# Design review: a minibinder for a streptococcal NTP pyrophosphohydrolase

A tryptophan, with a tyrosine beside it, marked the binding site on the target, an NTP pyrophosphohydrolase from Streptococcus sanguinis.

Target sequence: MTVKLISHTLIEKEGKYLLIKRSKIKRGLPNVYPSYWDIPGGSVEENELPREAALREAMEEVNQKILIDKIIHEDSQFDASKDTVFTRLVYAGRITEQRDIILVP

Starting binder: QESETDDEFDELFRYLSRLYRRLNERGLLSEFIEESGEGYVWATLSEAIEIFREQAEDAEEAEEEDEEEDQ

A model of the two together, with the target as the first chain:
Amino acid sequence: MTVKLISHTLIEKEGKYLLIKRSKIKRGLPNVYPSYWDIPGGSVEENELPREAALREAMEEVNQKILIDKIIHEDSQFDASKDTVFTRLVYAGRITEQRDIILVP
Amino acid sequence: QESETDDEFDELFRYLSRLYRRLNERGLLSEFIEESGEGYVWATLSEAIEIFREQAEDAEEAEEEDEEEDQ
């Protein structure tokens, strides 16, 4: 059984939270899955701590520098077909400087 | 005051976890290849909760309508 870690940050600025709309439906799946709203985040890499992954993904996905305050949620899903537990760590984070939102595919 | 938003975070994550669970049941959660950025929004907590709730409902409705799938 494999465990994979994914780090997300719910990024706050002036009482609002950053959501991104992911486009996923074109990966050879039926065209029935619309784009969906999510929180910035991604897989924790091998030489990487979960908080480092959260910082990296904020910069890579949305061009934001953040300060992480704490973990505010954990979600774990077991995919029996892959014999894998996917654990998502969701951090609360804040913007540390003014930057444009830039989405990177 | 801030602790009150923690309760709203729990509600937010309950809806988001429902989406993740549905995607996981279909084998899609682990196979998200790319999160190409189609858009973004700065949302109040109430707006975010509603967005996540609606998208879970939309996915269910689309699944029902696509059950006729010709391919």

Binder residues 38–43 formed a strand paired with target Tyr17, Leu19 and Lys21, while three helices covered the neighboring surface, including target Tyr36 and Trp37. All structures, and all judgments of whether a replacement strengthened, weakened or maintained binding, were computed rather than measured. Each variant was built on and compared with the best design so far, the incumbent.

## E38V

E38V was predicted to improve binding and became the incumbent. Binder Val38 lost the glutamate's hydrogen bond to target Ser35 but kept its backbone pairing with target Lys21. Valine's preference for strands may have steadied that pairing.

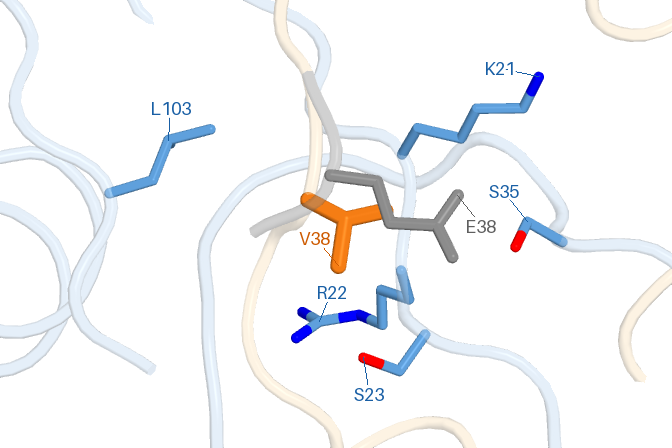
E38V beside target Lys21, Ser23 and Ser35, with the old side chain gray, the new one orange and target residues blue. In every panel, a dashed line is a polar contact in that particular model; the description keeps to bonds found in a majority of the models.

## A48L/Q55V/D58N

A48L/Q55V/D58N was a poorer predicted binder. In the third helix, Leu48 reached target Tyr17, Val55 lost a hydrogen bond to the target's Trp37 backbone, and Asn58 stayed peripheral. Binder Leu28 and Phe32 also left target Ile25, but no single cause was isolated.

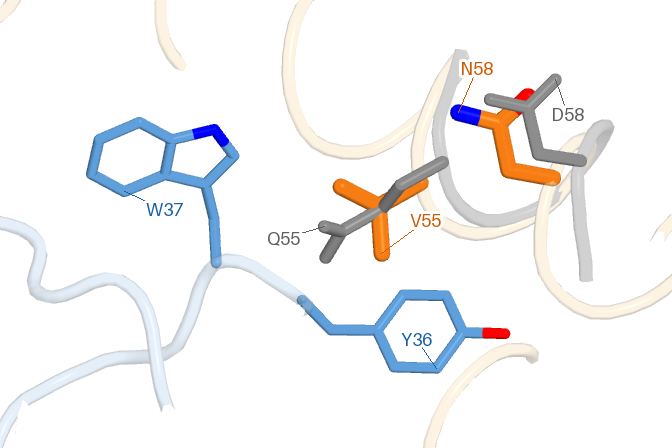
Q55V and D58N near target Tyr36 and Trp37.

## Q55A

Q55A left predicted binding essentially unchanged and was not kept. Alanine gave up the hydrogen bond to target Trp37 and only grazed target Tyr36, suggesting that the glutamine's contacts were dispensable.

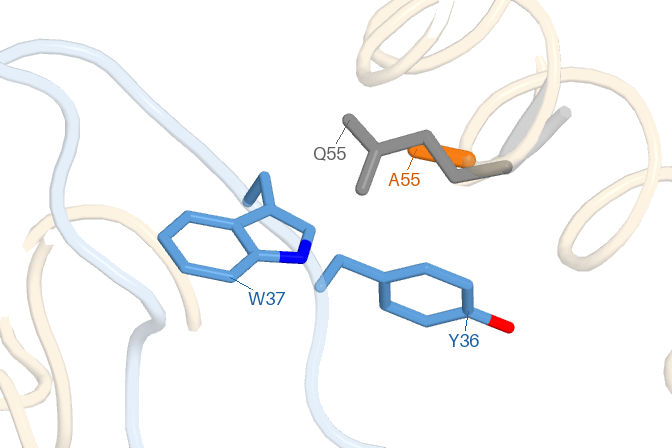
Q55A opposite target Tyr36 and Trp37.

## N24K

N24K was computed to be neutral, so the incumbent stood. This first-helix position traded a hydrogen bond to the target's Phe78 backbone for one to Gln77, plus packing on Gln77 and Asp79, apparently an even exchange.

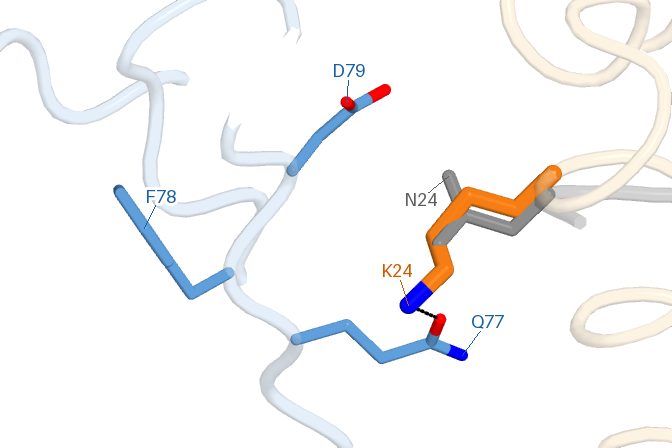
N24K with target Gln77, Phe78 and Asp79.

## G39Y

G39Y was expected neither to help nor to hurt and was dropped. Tyrosine preserved the strand pairing and lay against target Lys21, but binder Leu28 and Phe32 lost target Ile25, perhaps offsetting the gain.

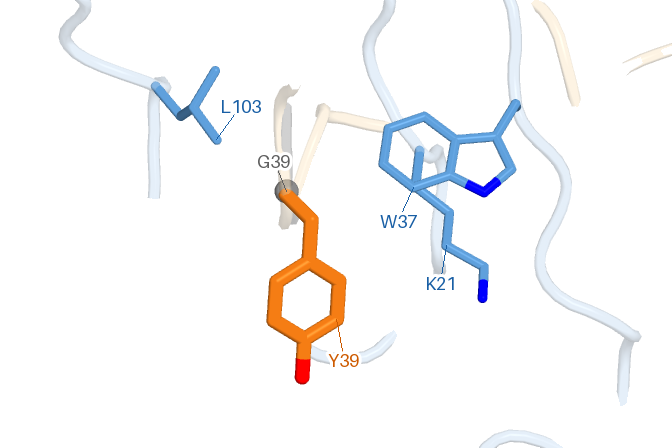
G39Y among target Lys21, Trp37 and Leu103.

## L16V/S36P/Q55T

With L16V/S36P/Q55T the modelled interface improved, and all three replacements joined the incumbent. Binder Val16 still met target Ile39, while binder Thr55 retained target Tyr36 but released Trp37. In the binder's loop, Pro36 kept the backbone hydrogen bond with target Ser23 and added packing against it. Proline may have stiffened the approach to the strand, though its contribution was not isolated.

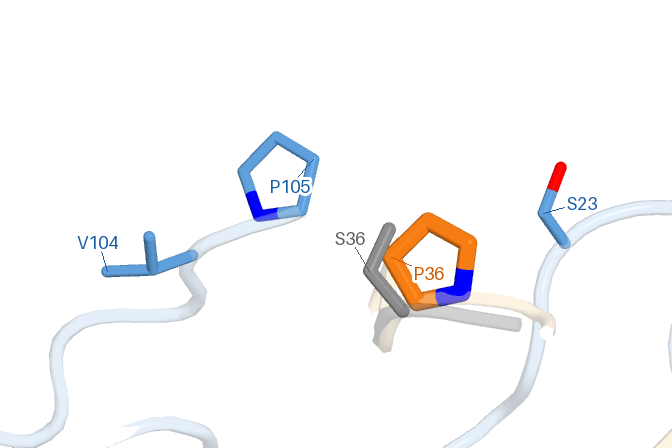
S36P beside target Ser23, Val104 and Pro105.

## S30E

S30E made little difference to predicted binding and was set aside. On the second helix, glutamate replaced a hydrogen bond to target Lys82 with salt bridges to target Lys4 and Lys82. The cost of taking charges out of water may have cancelled their attraction.

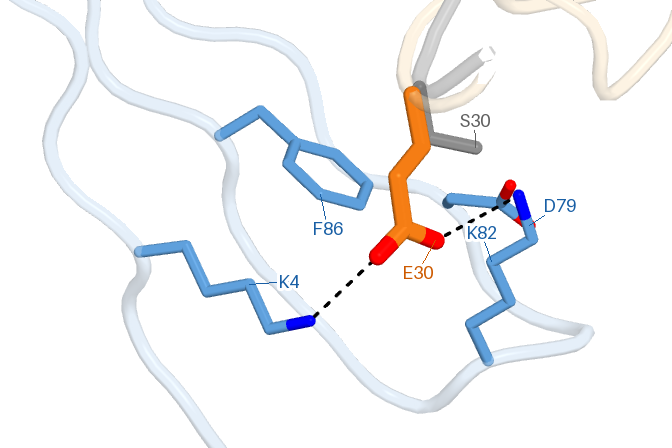
S30E near target Lys4, Lys82 and Phe86.

## S30E/F32Y/E35A

S30E/F32Y/E35A was computed to be unfavorable. The same salt bridges formed, and binder Tyr32 hydrogen-bonded to the target's Trp37 backbone. However, binder Ala35 lost target Ser23, and binder Tyr20 stopped packing against target Asp38. Lost packing possibly outweighed the polar gains.

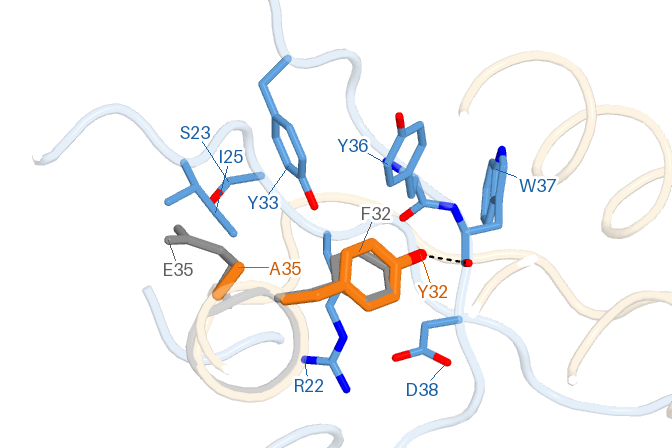
F32Y and E35A with target Arg22, Ser23, Trp37 and Asp38.

## F32Y/I33V/E35D

Predicted binding held level with F32Y/I33V/E35D, which was not adopted. Binder Tyr32 bonded to the target backbone at Tyr36 and Trp37, binder Val33 added target Gly41, and binder Asp35 formed a salt bridge with target Lys24. Lost packing around target Ile25 and Arg27 may have balanced these additions.

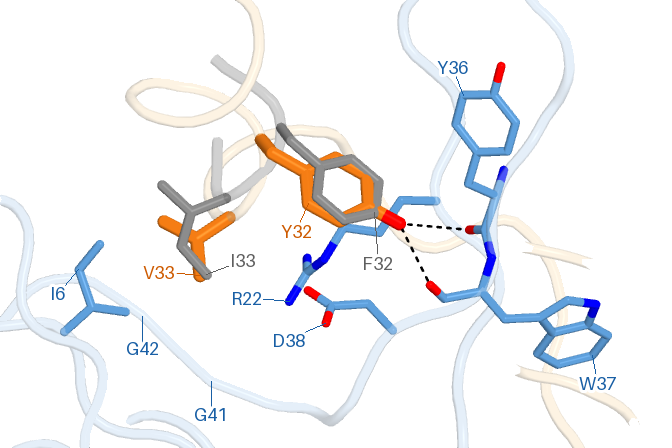
I33V and F32Y among target Ile6, Tyr36, Trp37 and Gly41.

## F9I

F9I was a comparable predicted binder and was not retained. The phenylalanine had rested on target Leu10 and Tyr17, whereas isoleucine found no consistent partner, so this end of the first helix probably contributed little.

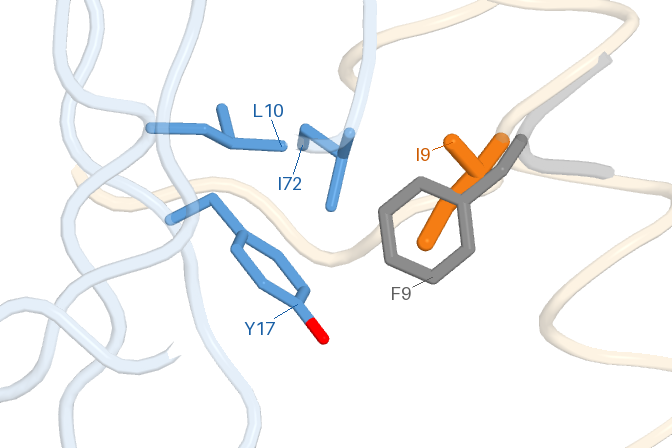
F9I near target Leu10, Tyr17 and Ile72.

## N24A

N24A was predicted to preserve binding, leaving the incumbent in place. Alanine lost the hydrogen bond to target Phe78 and merely brushed target Gln77. Together with N24K, this suggested a tolerant position.

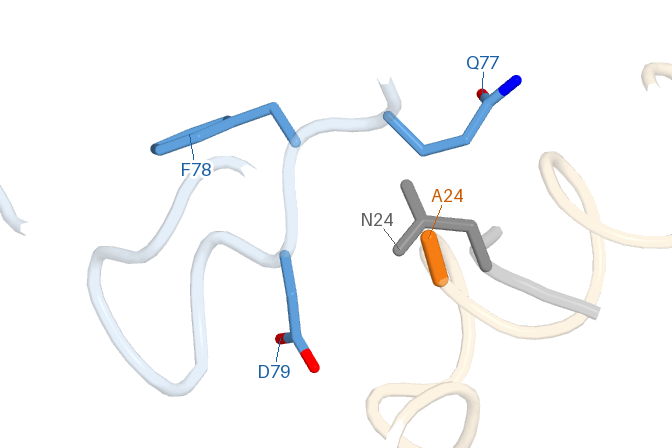
N24A facing target Gln77, Phe78 and Asp79.

## L29E

L29E was predicted to impair binding. Leucine had lain against target Gln77 and Arg88; glutamate instead met target Phe86 and formed a salt bridge with target Lys4. The binder shifted, and its Tyr20 lost packing on target Asp38 and Asp75. A charge at this packing position seemingly disturbed how the helices sat.

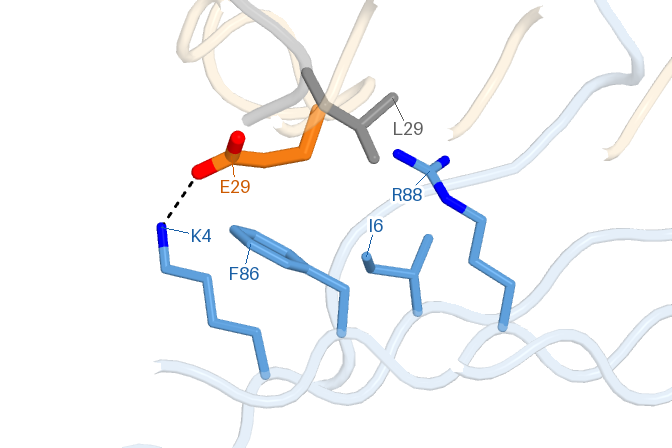
L29E with target Lys4, Phe86 and Arg88, the old binder superimposed on the new pose.

## V38Q/T44S/T55Q

V38Q/T44S/T55Q was expected to hurt binding. Binder Gln38 kept valine's contacts, Ser44 loosened from target Lys16, and binder Gln55 regained its hydrogen bond to target Trp37. Removing β-branched residues in and beside the strand may have been costly, but the contacts did not settle the cause.

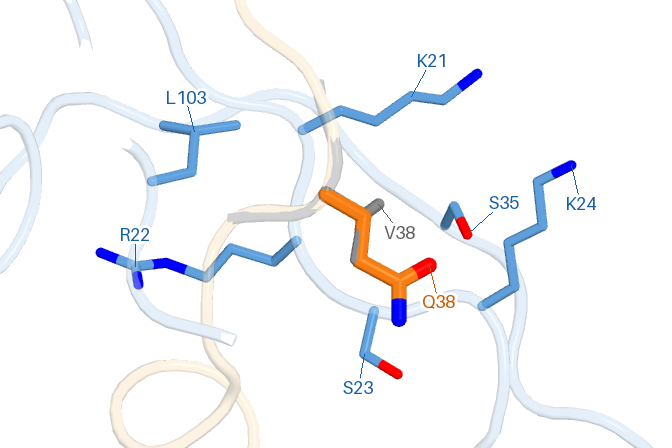
V38Q beside target Lys21, Ser23 and Ser35.

## E64P

The modelled interface fared about the same with E64P, which was passed over. Proline in the binder's tail settled against target Tyr33, which glutamate had only skimmed, while binder Leu28 lost target Arg27. So peripheral a gain probably offered little.

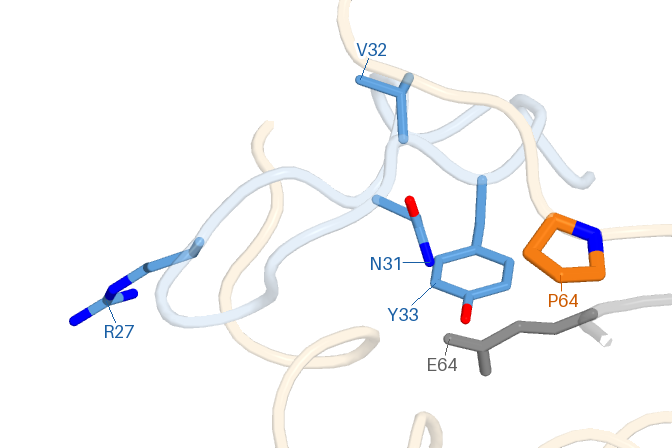
E64P near target Arg27 and Tyr33.

## A48V

A48V had no clear computed effect and was not carried forward. Valine reached target Leu19 more fully than alanine had, but binder Val41 lost its packing there, suggesting that contact was merely redistributed.

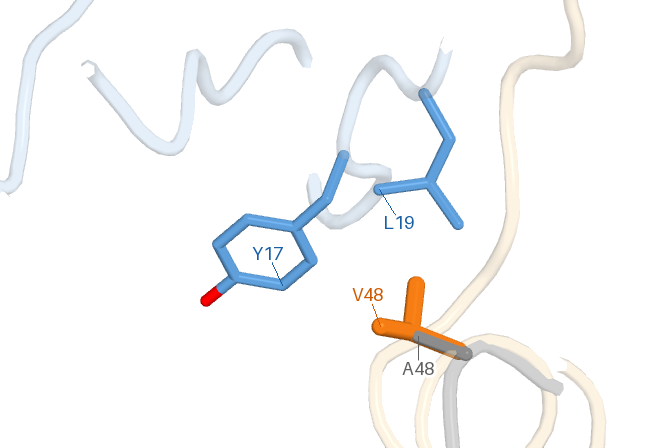
A48V opposite target Tyr17 and Leu19.

## E31T/F32Y/L45Q

With E31T/F32Y/L45Q the modelled interface deteriorated sharply. Binder Thr31 lost the glutamate's packing on target Ile25 and salt bridge with target Arg27, and binder Gln45 scarcely reached target Tyr17, where leucine had packed. Binder Tyr32 again bonded to target Trp37 but left Arg22. Because F32Y had also appeared in a neutral variant, the other replacements were likelier causes, though neither was tested alone.

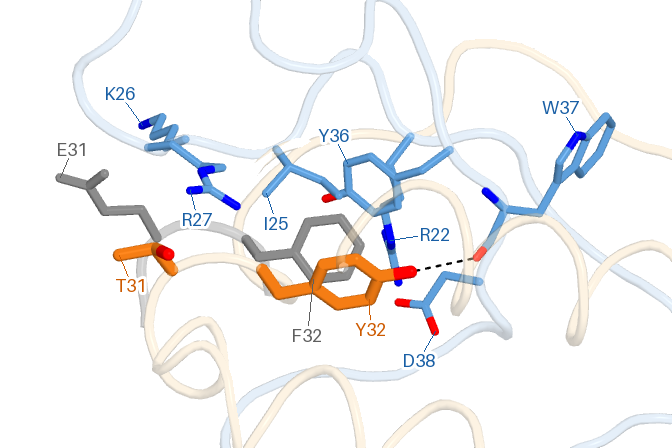
F32Y and E31T among target Ile25, Arg27, Tyr36 and Trp37.

## L19F/R21Q/L28K

L19F/R21Q/L28K was computed to be roughly neutral and was not kept. Binder Phe19 maintained contact with target Tyr36, and binder Gln21 remained marginal. Binder Lys28 abandoned target Ile25, Arg27 and Tyr33 and sat near the like charge of target Lys24. The contacts did not explain why this was tolerated.

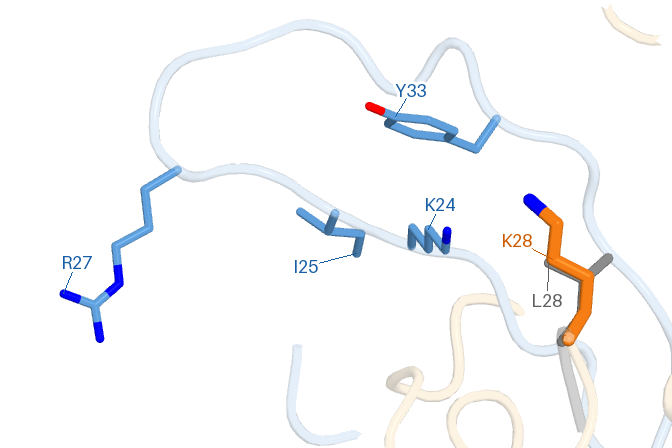
L28K with target Lys24, Ile25, Arg27 and Tyr33.

## The final design: L16V/S36P/E38V/Q55T

The best design combined E38V with L16V/S36P/Q55T. It was a far better predicted binder than the start, and its interface was modelled with confidence.

Final sequence: QESETDDEFDELFRYVSRLYRRLNERGLLSEFIEEPGVGYVWATLSEAIEIFRETAEDAEEAEEEDEEEDQ

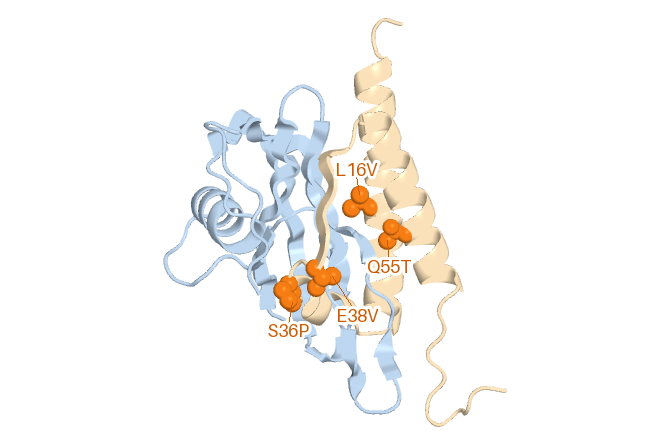
The whole final complex, target pale blue and binder pale orange, with side chains that differ from the start as orange spheres.

## What the target wanted

The predictions favored a binder strand paired along target Tyr17 to Lys21, with valine at binder position 38 and, as a set, Val16, Pro36 and Thr55. Binder aromatics supplied much of the packing: Phe13 on target Ile72 and Val90, Tyr20 on target Asp38 and Arg88, Tyr40 and Trp42 around target Leu18 and Ile101, and Phe52 on target Leu19 and Trp37. These were never varied, so their importance was inferred from contacts alone.

The predictions also favored leucine over glutamate at binder position 29. Less directly, they supported an acidic residue at 31 facing target Arg27, a hydrophobic one at 45 against target Tyr17, and keeping binder Glu35 and Thr44. Binder positions 9, 24 and 55 tolerated smaller side chains, while no variant carrying Tyr32 improved. Above all, the predictions argued against giving up established packing for extra salt bridges or hydrogen bonds.